# Minibinder design against SecB

The target was the protein-export protein SecB from Salinisphaeraceae.

Target sequence: MAEDNGSQNEQPEAQRQVGLQKIYVRDASIEVPDGPRVFTEEYNPEVNVDLNTQIQSLSEETHQVILTVTVTAKQGERTAYIVEVQQAGVFQIEGFEADDERDHVLGAYCPSILFPYIRESVGDMVQRAGFPHFLLQPVNFDLLYAQHRASEDGTPSDASQATH

Starting binder sequence: MTALRRILRKAENSYFVVRRGRVSKKELEEFVEEARAKGFVVDVNAVPDPDSDEDEEYYFVDIVIRPQ

Predicted complex (target, then binder):
Amino acid sequence: MAEDNGSQNEQPEAQRQVGLQKIYVRDASIEVPDGPRVFTEEYNPEVNVDLNTQIQSLSEETHQVILTVTVTAKQGERTAYIVEVQQAGVFQIEGFEADDERDHVLGAYCPSILFPYIRESVGDMVQRAGFPHFLLQPVNFDLLYAQHRASEDGTPSDASQATH
Amino acid sequence: MTALRRILRKAENSYFVVRRGRVSKKELEEFVEEARAKGFVVDVNAVPDPDSDEDEEYYFVDIVIRPQ
Repeated sequence: MAEDNGSQNEQPEAQRQVGLQKIYVRDASIEVPDGPRVFTEEYNPEVNVDLNTQIQSLSEETHQVILTVTVTAKQGERTAYIVEVQQAGVFQIEGFEADDERDHVLGAYCPSILFPYIRESVGDMVQRAGFPHFLLQPVNFDLLYAQHRASEDGTPSDASQATH
Repeated sequence: MTALRRILRKAENSYFVVRRGRVSKKELEEFVEEARAKGFVVDVNAVPDPDSDEDEEYYFVDIVIRPQ
């Protein structure tokens, strides 16, 4: 019934390629609103992480992807720090036949390429703010993209995987 | 309040915004209600924090917010 490569016939010279032309920190900020008083108290913060992606098409083949992470640490009623980094990448996307394949690359793969860079930047900046190291935990960009696709067509997603 | 408004503004121009953190049940319910009232699609993945305070339940969450 299933054949070894039955329906493979259309990729005639399409060279599917994802190139990274430039990677850079587009913007970075650090605030310690309640220094020095926050440093006189026991450090046991509640940390919230906000992450978002934006895509800017520069041409048919060239796209900027911006991954933004904001880390807010609160200690009681004080804000210990707010760190925000915009990690940008300029990607060359070639040879993808379908628009949905290209959208998947831009919406999931590209952010996953940027994520290690923003993890390092966020960790470094939290230390520069005078606080213990913060390790940004993994994100499943493929799952997030799948949930985005499901909400667009109204199909309930199978979100049985709750991993962090 | 200011943090929520900032998050929703980001959501207007993004594929999605993910909020990851530890929140009380009350905070979670209020956040989701407000975001949906403003027209966002909100998906929540929540796991109970076994070290919750005795007075209030806490959850480790990933909250995905998307424009409609």

All structures and binding outcomes here were predicted by computer, not measured.

## Y15V/R19T/R20L

Y15V/R19T/R20L gave a poorer predicted binder than the starting design. In the original binder's first strand, Tyr15 had rested against the target's Ile55, Gly107 and His148, Arg19 had formed a salt bridge with Asp50, and Arg20 had hydrogen-bonded to the Pro138 backbone. The variant could not be placed reliably.

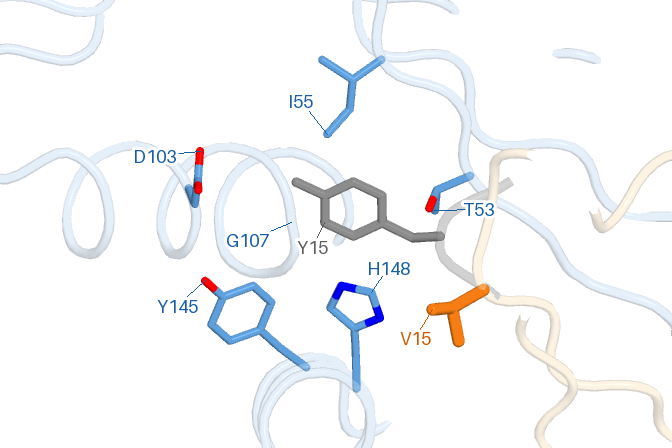
Y15V overlaid on the earlier pose near target Ile55, Gly107 and His148, with the old side chain gray, the new one orange and target residues blue. Throughout, dashed lines are the polar contacts of just the one model drawn; a bond that most other predictions lack is treated as absent in the text.

## V18Y/R19D/V41T

V18Y/R19D/V41T was expected to hurt binding. Binder Val18 had nestled against the target's Leu51 and Leu144, while Val41 only grazed Ser151. No dependable pose emerged, but tyrosine may have crowded that hydrophobic spot, and aspartate may have repelled target Asp50.

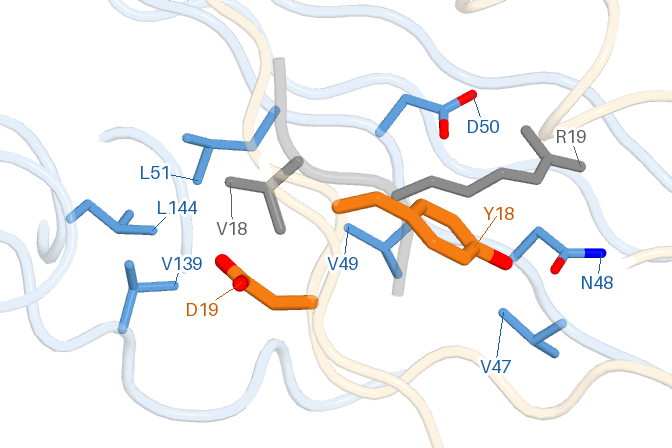
R19D and V18Y overlaid on the earlier pose near target Asp50, Leu51 and Leu144.

## R19A/R20D/R66Q

With R19A/R20D/R66Q, the design was a poorer predicted binder. The lost arginines had reached the target's Asp50, Pro138 and His148, respectively. The new pose was uncertain, though losing positive charge plausibly suited this acidic target badly.

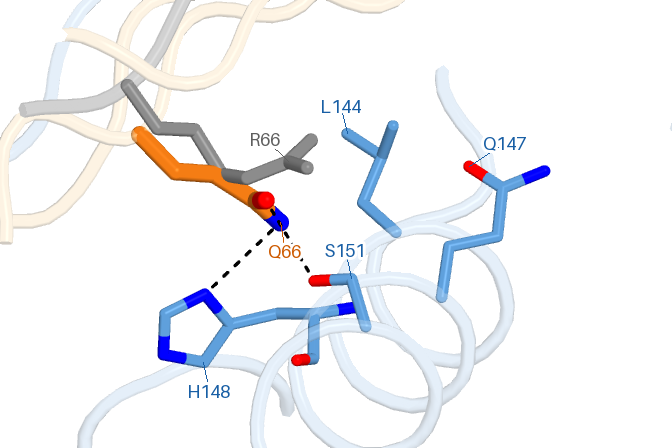
R66Q near target Gln147, His148 and Ser151.

## V17R/R19A/Y58N

R19A, this time in V17R/R19A/Y58N, again came with poorer predicted binding. Binder Val17 had leaned on target Asn52, and Tyr58 had only brushed Glu46. Alanine could offer Asp50 little, but without a trustworthy pose the cause stayed open.

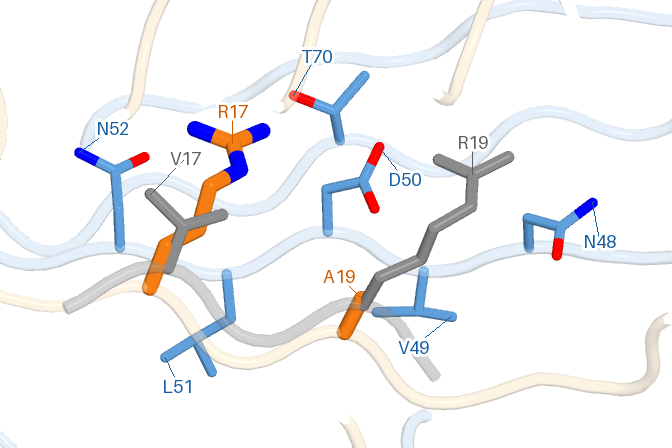
V17R and R19A overlaid on the earlier pose near target Asp50 and Asn52.

## S14N/F16Y/Y58F

The S14N/F16Y/Y58F changes were expected to hurt. Binder Ser14 had hydrogen-bonded to target Asn52, and Phe16 had lain against Thr53, Phe141 and Leu144. The complex was unresolved, although a tyrosine hydroxyl may fit that largely nonpolar patch poorly.

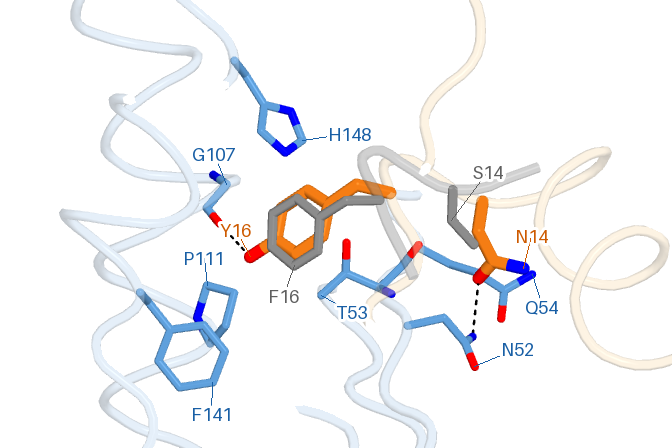
F16Y and S14N near target Asn52, Thr53 and Phe141.

## K10L/Y15K/R66S

K10L/Y15K/R66S made a poorer predicted binder. It removed the salt bridge from the binder's helical Lys10 to target Glu84, along with the Tyr15 and Arg66 side chains that had met target His148. No reliable pose showed which loss mattered.

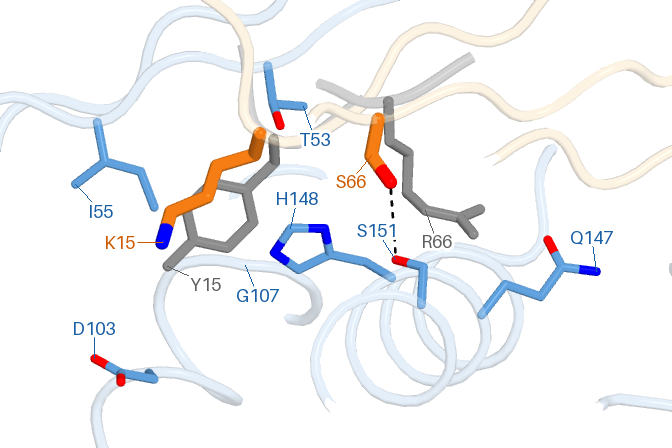
Y15K and R66S near target Ile55, Gly107 and His148.

## S14T/R19Y/N45L

Predicted binding was poorer after S14T/R19Y/N45L. The changes altered the binder's partners for target Asn52 and Asp50, plus Asn45, which had scarcely reached the target's tail. The uncertain pose could not explain the result.

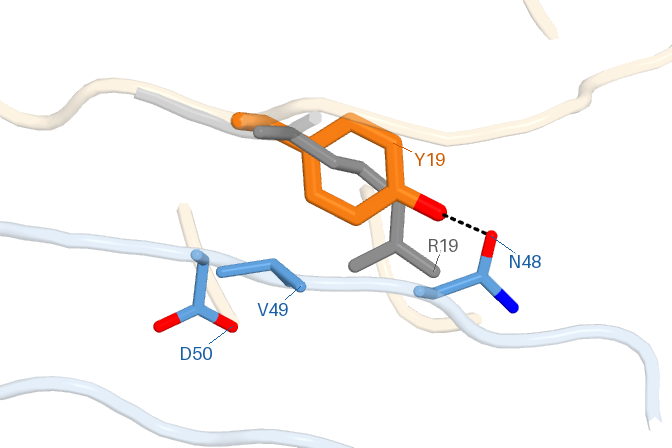
R19Y near target Asn48, Val49 and Asp50.

## V18A/R19Q/V23A

V18A/R19Q/V23A was also expected to hurt. Alanine at binder position 18 probably covered less of the target's Leu51 and Leu144, and glutamine could not form a salt bridge with Asp50. Binder Val23 had been marginal, and the variant found no convincing pose.

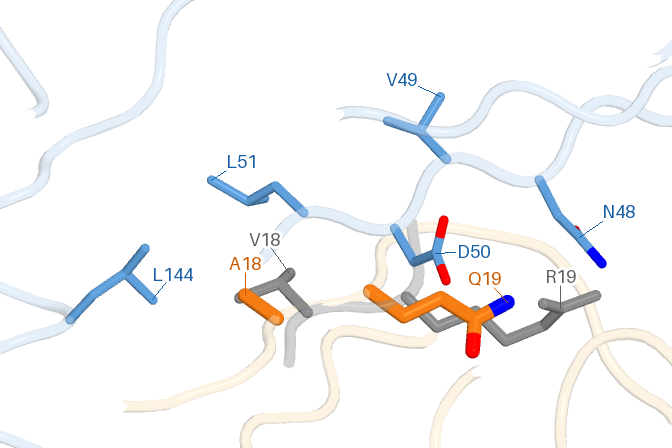
V18A and R19Q near target Asp50, Leu51 and Leu144.

## S14L/R19M/N45I

The design carrying S14L/R19M/N45I was a poorer predicted binder. Its new hydrophobic side chains could not reproduce Ser14's hydrogen bond to target Asn52 or Arg19's charge pairing with Asp50. Its placement was too doubtful to say more.

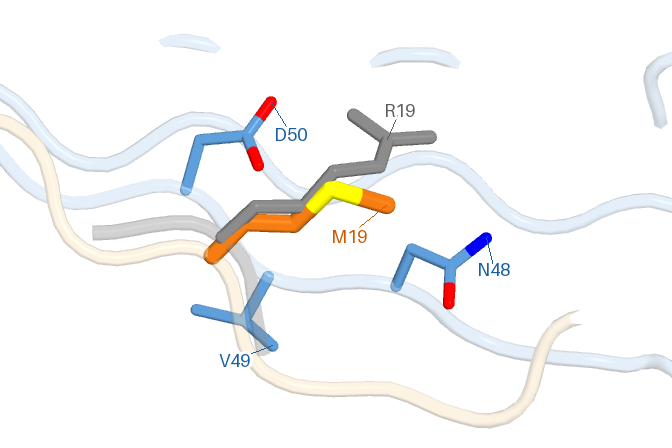
R19M near target Asn48, Val49 and Asp50.

## V17N/R20L/Y58F

V17N/R20L/Y58F was expected to hurt, so the starting design remained the best design so far. Leucine lacked the donor that binder Arg20 had offered the target's Pro138 backbone, and Val17's contact with Asn52 may have suffered. The pose was again uncertain.

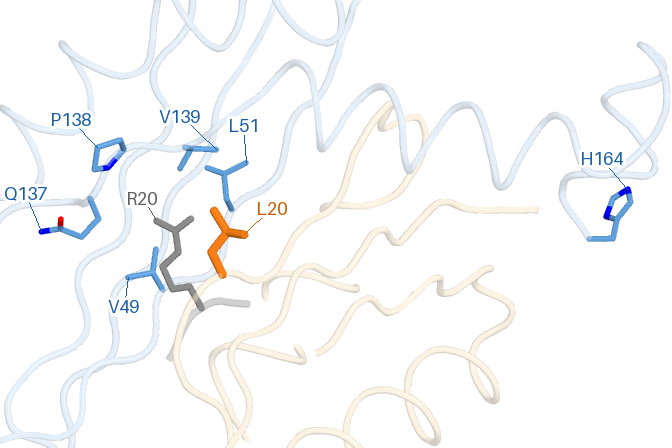
R20L near target Val49, Pro138 and Val139.

## N13S/R19F/R20K

N13S/R19F/R20K produced a far better predicted binder and became the best design so far. Binder Ser13 made a backbone hydrogen bond to target Gln54, which Asn13 had hardly touched. Phe19 still lay against the target's Asn48 and Asp50, and Lys20 kept the backbone pairing with Val49 while giving up the bond to Pro138.

Arg19's salt bridge was gone, but the binder's Arg6 and Lys10 now paired with target Asp50. Lys10 left Asn52, and Arg6 also reached Thr70. This handover of Asp50 from strand to helix may explain the gain, though no change was tested alone.

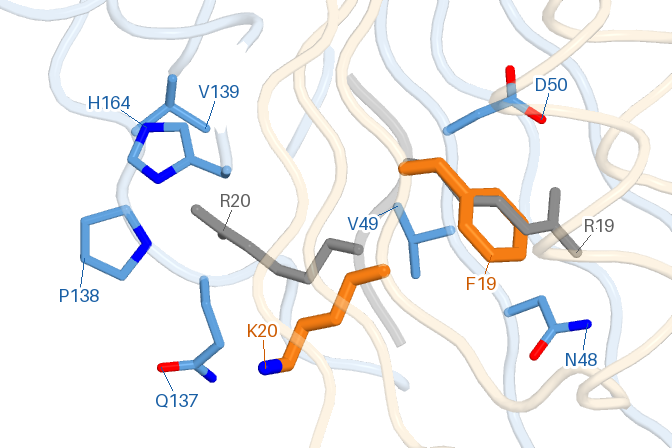
R20K and R19F near target Asn48, Val49, Asp50 and Pro138.

## V18L/F19L/R22Y

Applied to the best design so far, V18L/F19L/R22Y was expected to hurt greatly. Binder Leu18 contacted target Val139 instead of Leu144, Leu19 only skimmed the target strand, and Tyr22 lost Arg22's salt bridge with Glu46. Binder Phe16 also lost its backbone bond to target Thr53, and Tyr15 its contacts with Thr53 and Asp103, suggesting a loosened strand pairing.

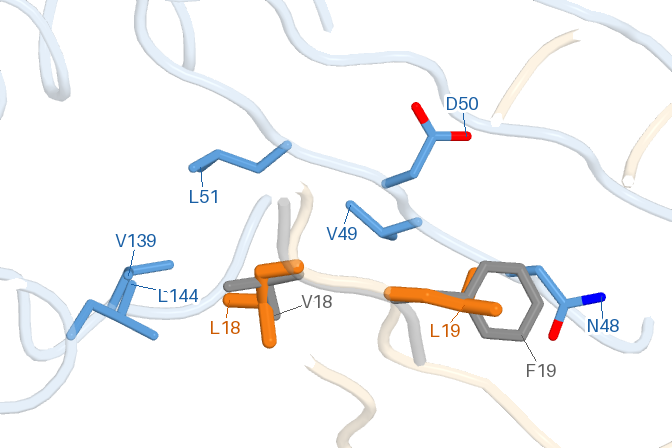
V18L and F19L near target Asp50, Val139 and Leu144.

## V18I/E57P/V64W

V18I/E57P/V64W yielded a better predicted binder, which was carried forward as the best design so far. Binder Ile18 touched both target Leu51 and Leu144, where valine had been reaching only Leu144. Trp64 spread over Gln147, His148 and Ser151 on the target's helix, replacing valine's contact with Leu144. Binder position 57 made no lasting contact before or after.

The binder also gained hydrogen bonds from Asp43 to target Gln147 and from Arg66 to the Ser151 backbone. Tyr15 lost its bond to target Asp103, and Phe16 its packing against Thr53. Broader coverage of the helix plausibly outweighed those losses.

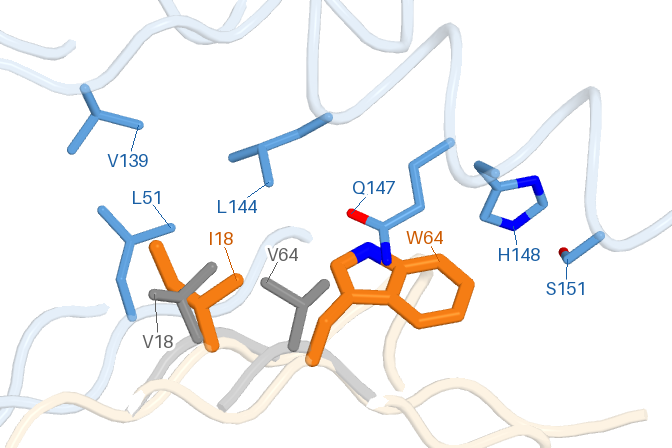
V18I and V64W near target Leu51, Leu144, Gln147 and His148.

## K10E/F16Y/W64V

K10E/F16Y/W64V was a much poorer predicted binder than the best design so far. Binder Glu10 put a negative charge beside the target's Asp50 and Glu84, both formerly paired with Lys10. Tyr16 left target Phe141 and Leu144 for Thr53 and Gly107. Val64 hardly reached the helix, and the binder's new Asp43 and Arg66 bonds disappeared. Repulsion and lost packing probably both contributed.

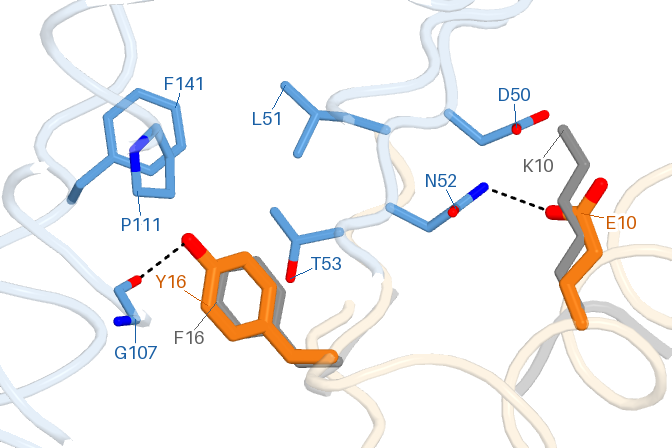
F16Y and K10E near target Asp50, Thr53, Gly107 and Phe141.

## A3M/K20E/G21K

A3M/K20E/G21K was expected to hurt substantially. Binder Ala3 and Gly21 had made little or no contact, whereas Lys20 had paired with the target's Val49 backbone. No credible pose remained. Glutamate can make the same backbone bond, so the old contacts did not explain the drop.

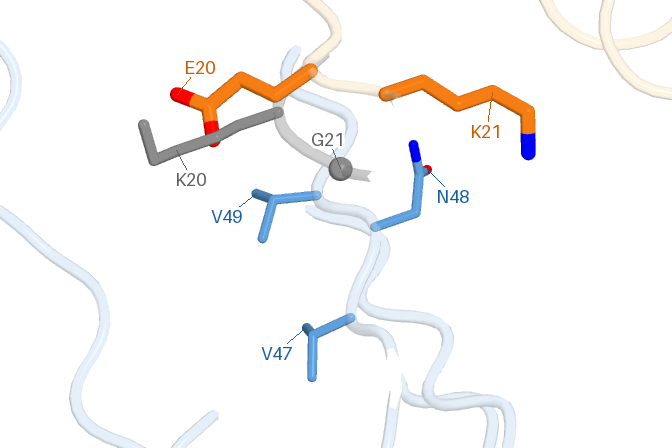
K20E and G21K near target Val47, Asn48 and Val49.

## K10E/S14L/F16E

After K10E/S14L/F16E, the design was a far poorer predicted binder. It adopted a different pose, with Glu10 beside the target's Arg26 and Gln56, Leu14 against Gln56 and Leu58, and Glu16 paired with the Ser57 backbone. The original site probably disfavored acids next to target Asp50 and Glu84 and on the hydrophobic Phe141 patch.

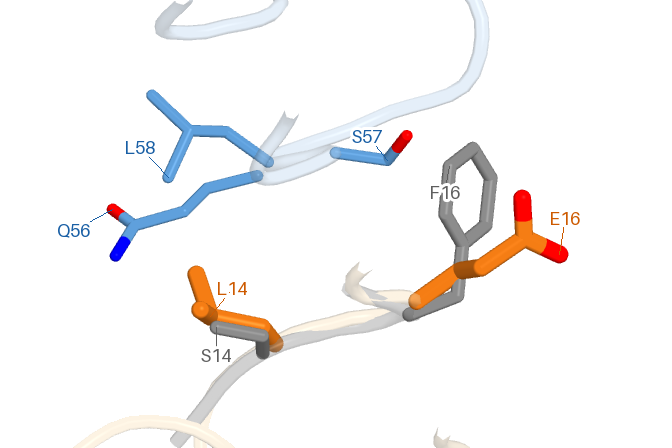
F16E and S14L near target Gln56, Ser57 and Leu58, with the old binder overlaid on the new pose.

## K10A/Y15D/G21S

K10A/Y15D/G21S was expected to hurt considerably. The binder shifted, with Asp15 pairing with target Ile55 rather than Thr53, Ala10 touching Gln54, and Ser21 hydrogen-bonding to Asp50. Lys10's salt bridges and Tyr15's packing against the target's Gly107, Tyr145 and His148 may have been holding the strands in register.

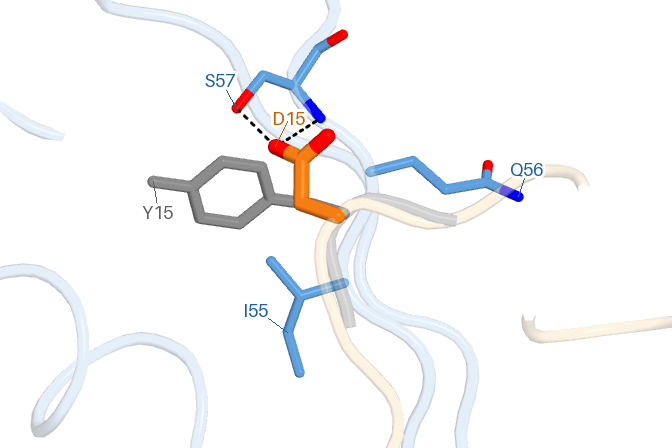
Y15D near target Ile55, Gln56 and Ser57, with the old binder overlaid on the new pose.

## A3M/K10I/R22Q

A much poorer predicted binder resulted from A3M/K10I/R22Q. Binder Met3 reached target Thr72 and Ile10 rested on Asn52, but the salt bridges from position 10 to Asp50 and Glu84, and from position 22 to Glu46, were lost. The binder's Tyr15 and Asp43 also lost contacts with the target's helix. The added packing apparently did not compensate.

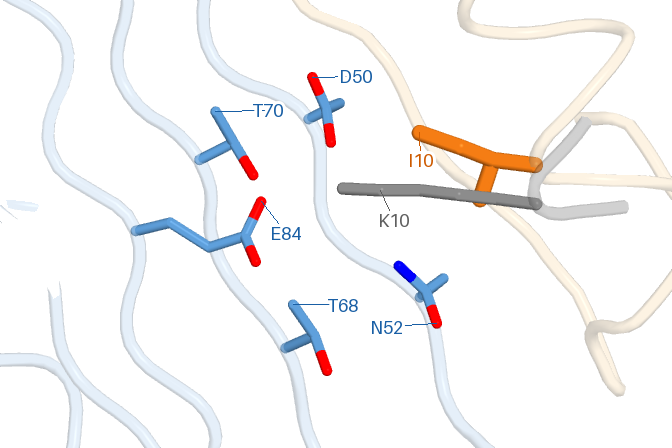
K10I near target Asp50, Asn52, Thr70 and Glu84.

## I18K/F19L/K20G

I18K/F19L/K20G was expected to hurt severely. The changes put a charge where binder Ile18 had met the target's Leu51 and Leu144, removed the ring beside Asn48 and Asp50, and introduced a flexible glycine opposite Val49. Any of these could have disturbed the strand, and no reliable pose distinguished them.

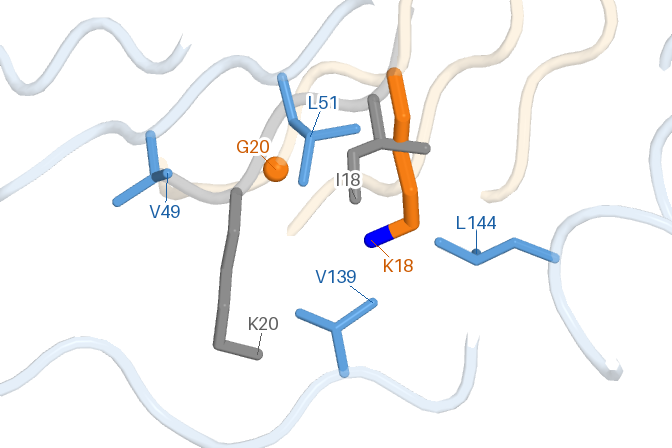
I18K and K20G near target Val49, Leu51 and Leu144.

## The final design

The best design overall carried N13S/V18I/R19F/R20K/E57P/V64W. It was a far better predicted binder than the starting design, with a confidently modelled interface.

Final binder sequence: MTALRRILRKAESSYFVIFKGRVSKKELEEFVEEARAKGFVVDVNAVPDPDSDEDEPYYFVDIWIRPQ

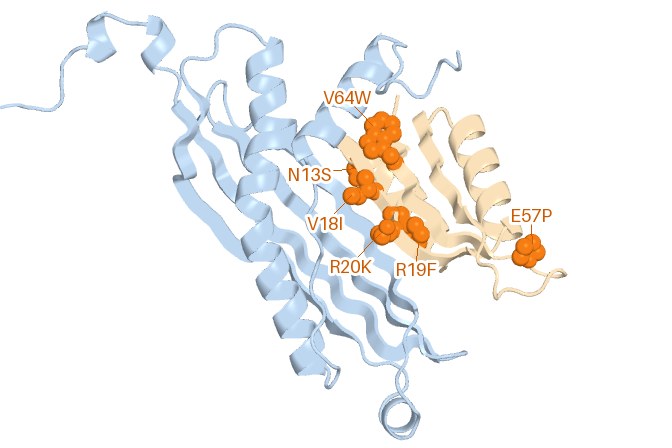
The final complex, with the target pale blue, the binder pale orange and side chains that differ from the start as orange spheres.

## What SecB wants from a binder

The predictions favored a binder strand paired with the target's Val49, Leu51 and Thr53 backbone. On that strand, they preferred Tyr15 against target Ile55, Tyr145 and His148, Phe16 against Phe141 and Leu144, Ile18 against Leu51 and Leu144, and Phe19 over Asn48 and Asp50. Binder position 20 fared best as lysine. Small Ser14 bonded to target Asn52, and bulky Trp64, with Asp43 and Arg66, engaged the target's helix from Gln147 to Ser151.

The predictions also favored positive side chains facing the target's acids: Arg6 and Lys10 at Asp50, Lys10 at Glu84, and Arg22 at Glu46. They disfavored designs with acidic or neutral residues at binder position 10, acids at 15, 16, 19 or 20, or lysine at 18. Because changes always came in groups, each single-position preference remains an inference.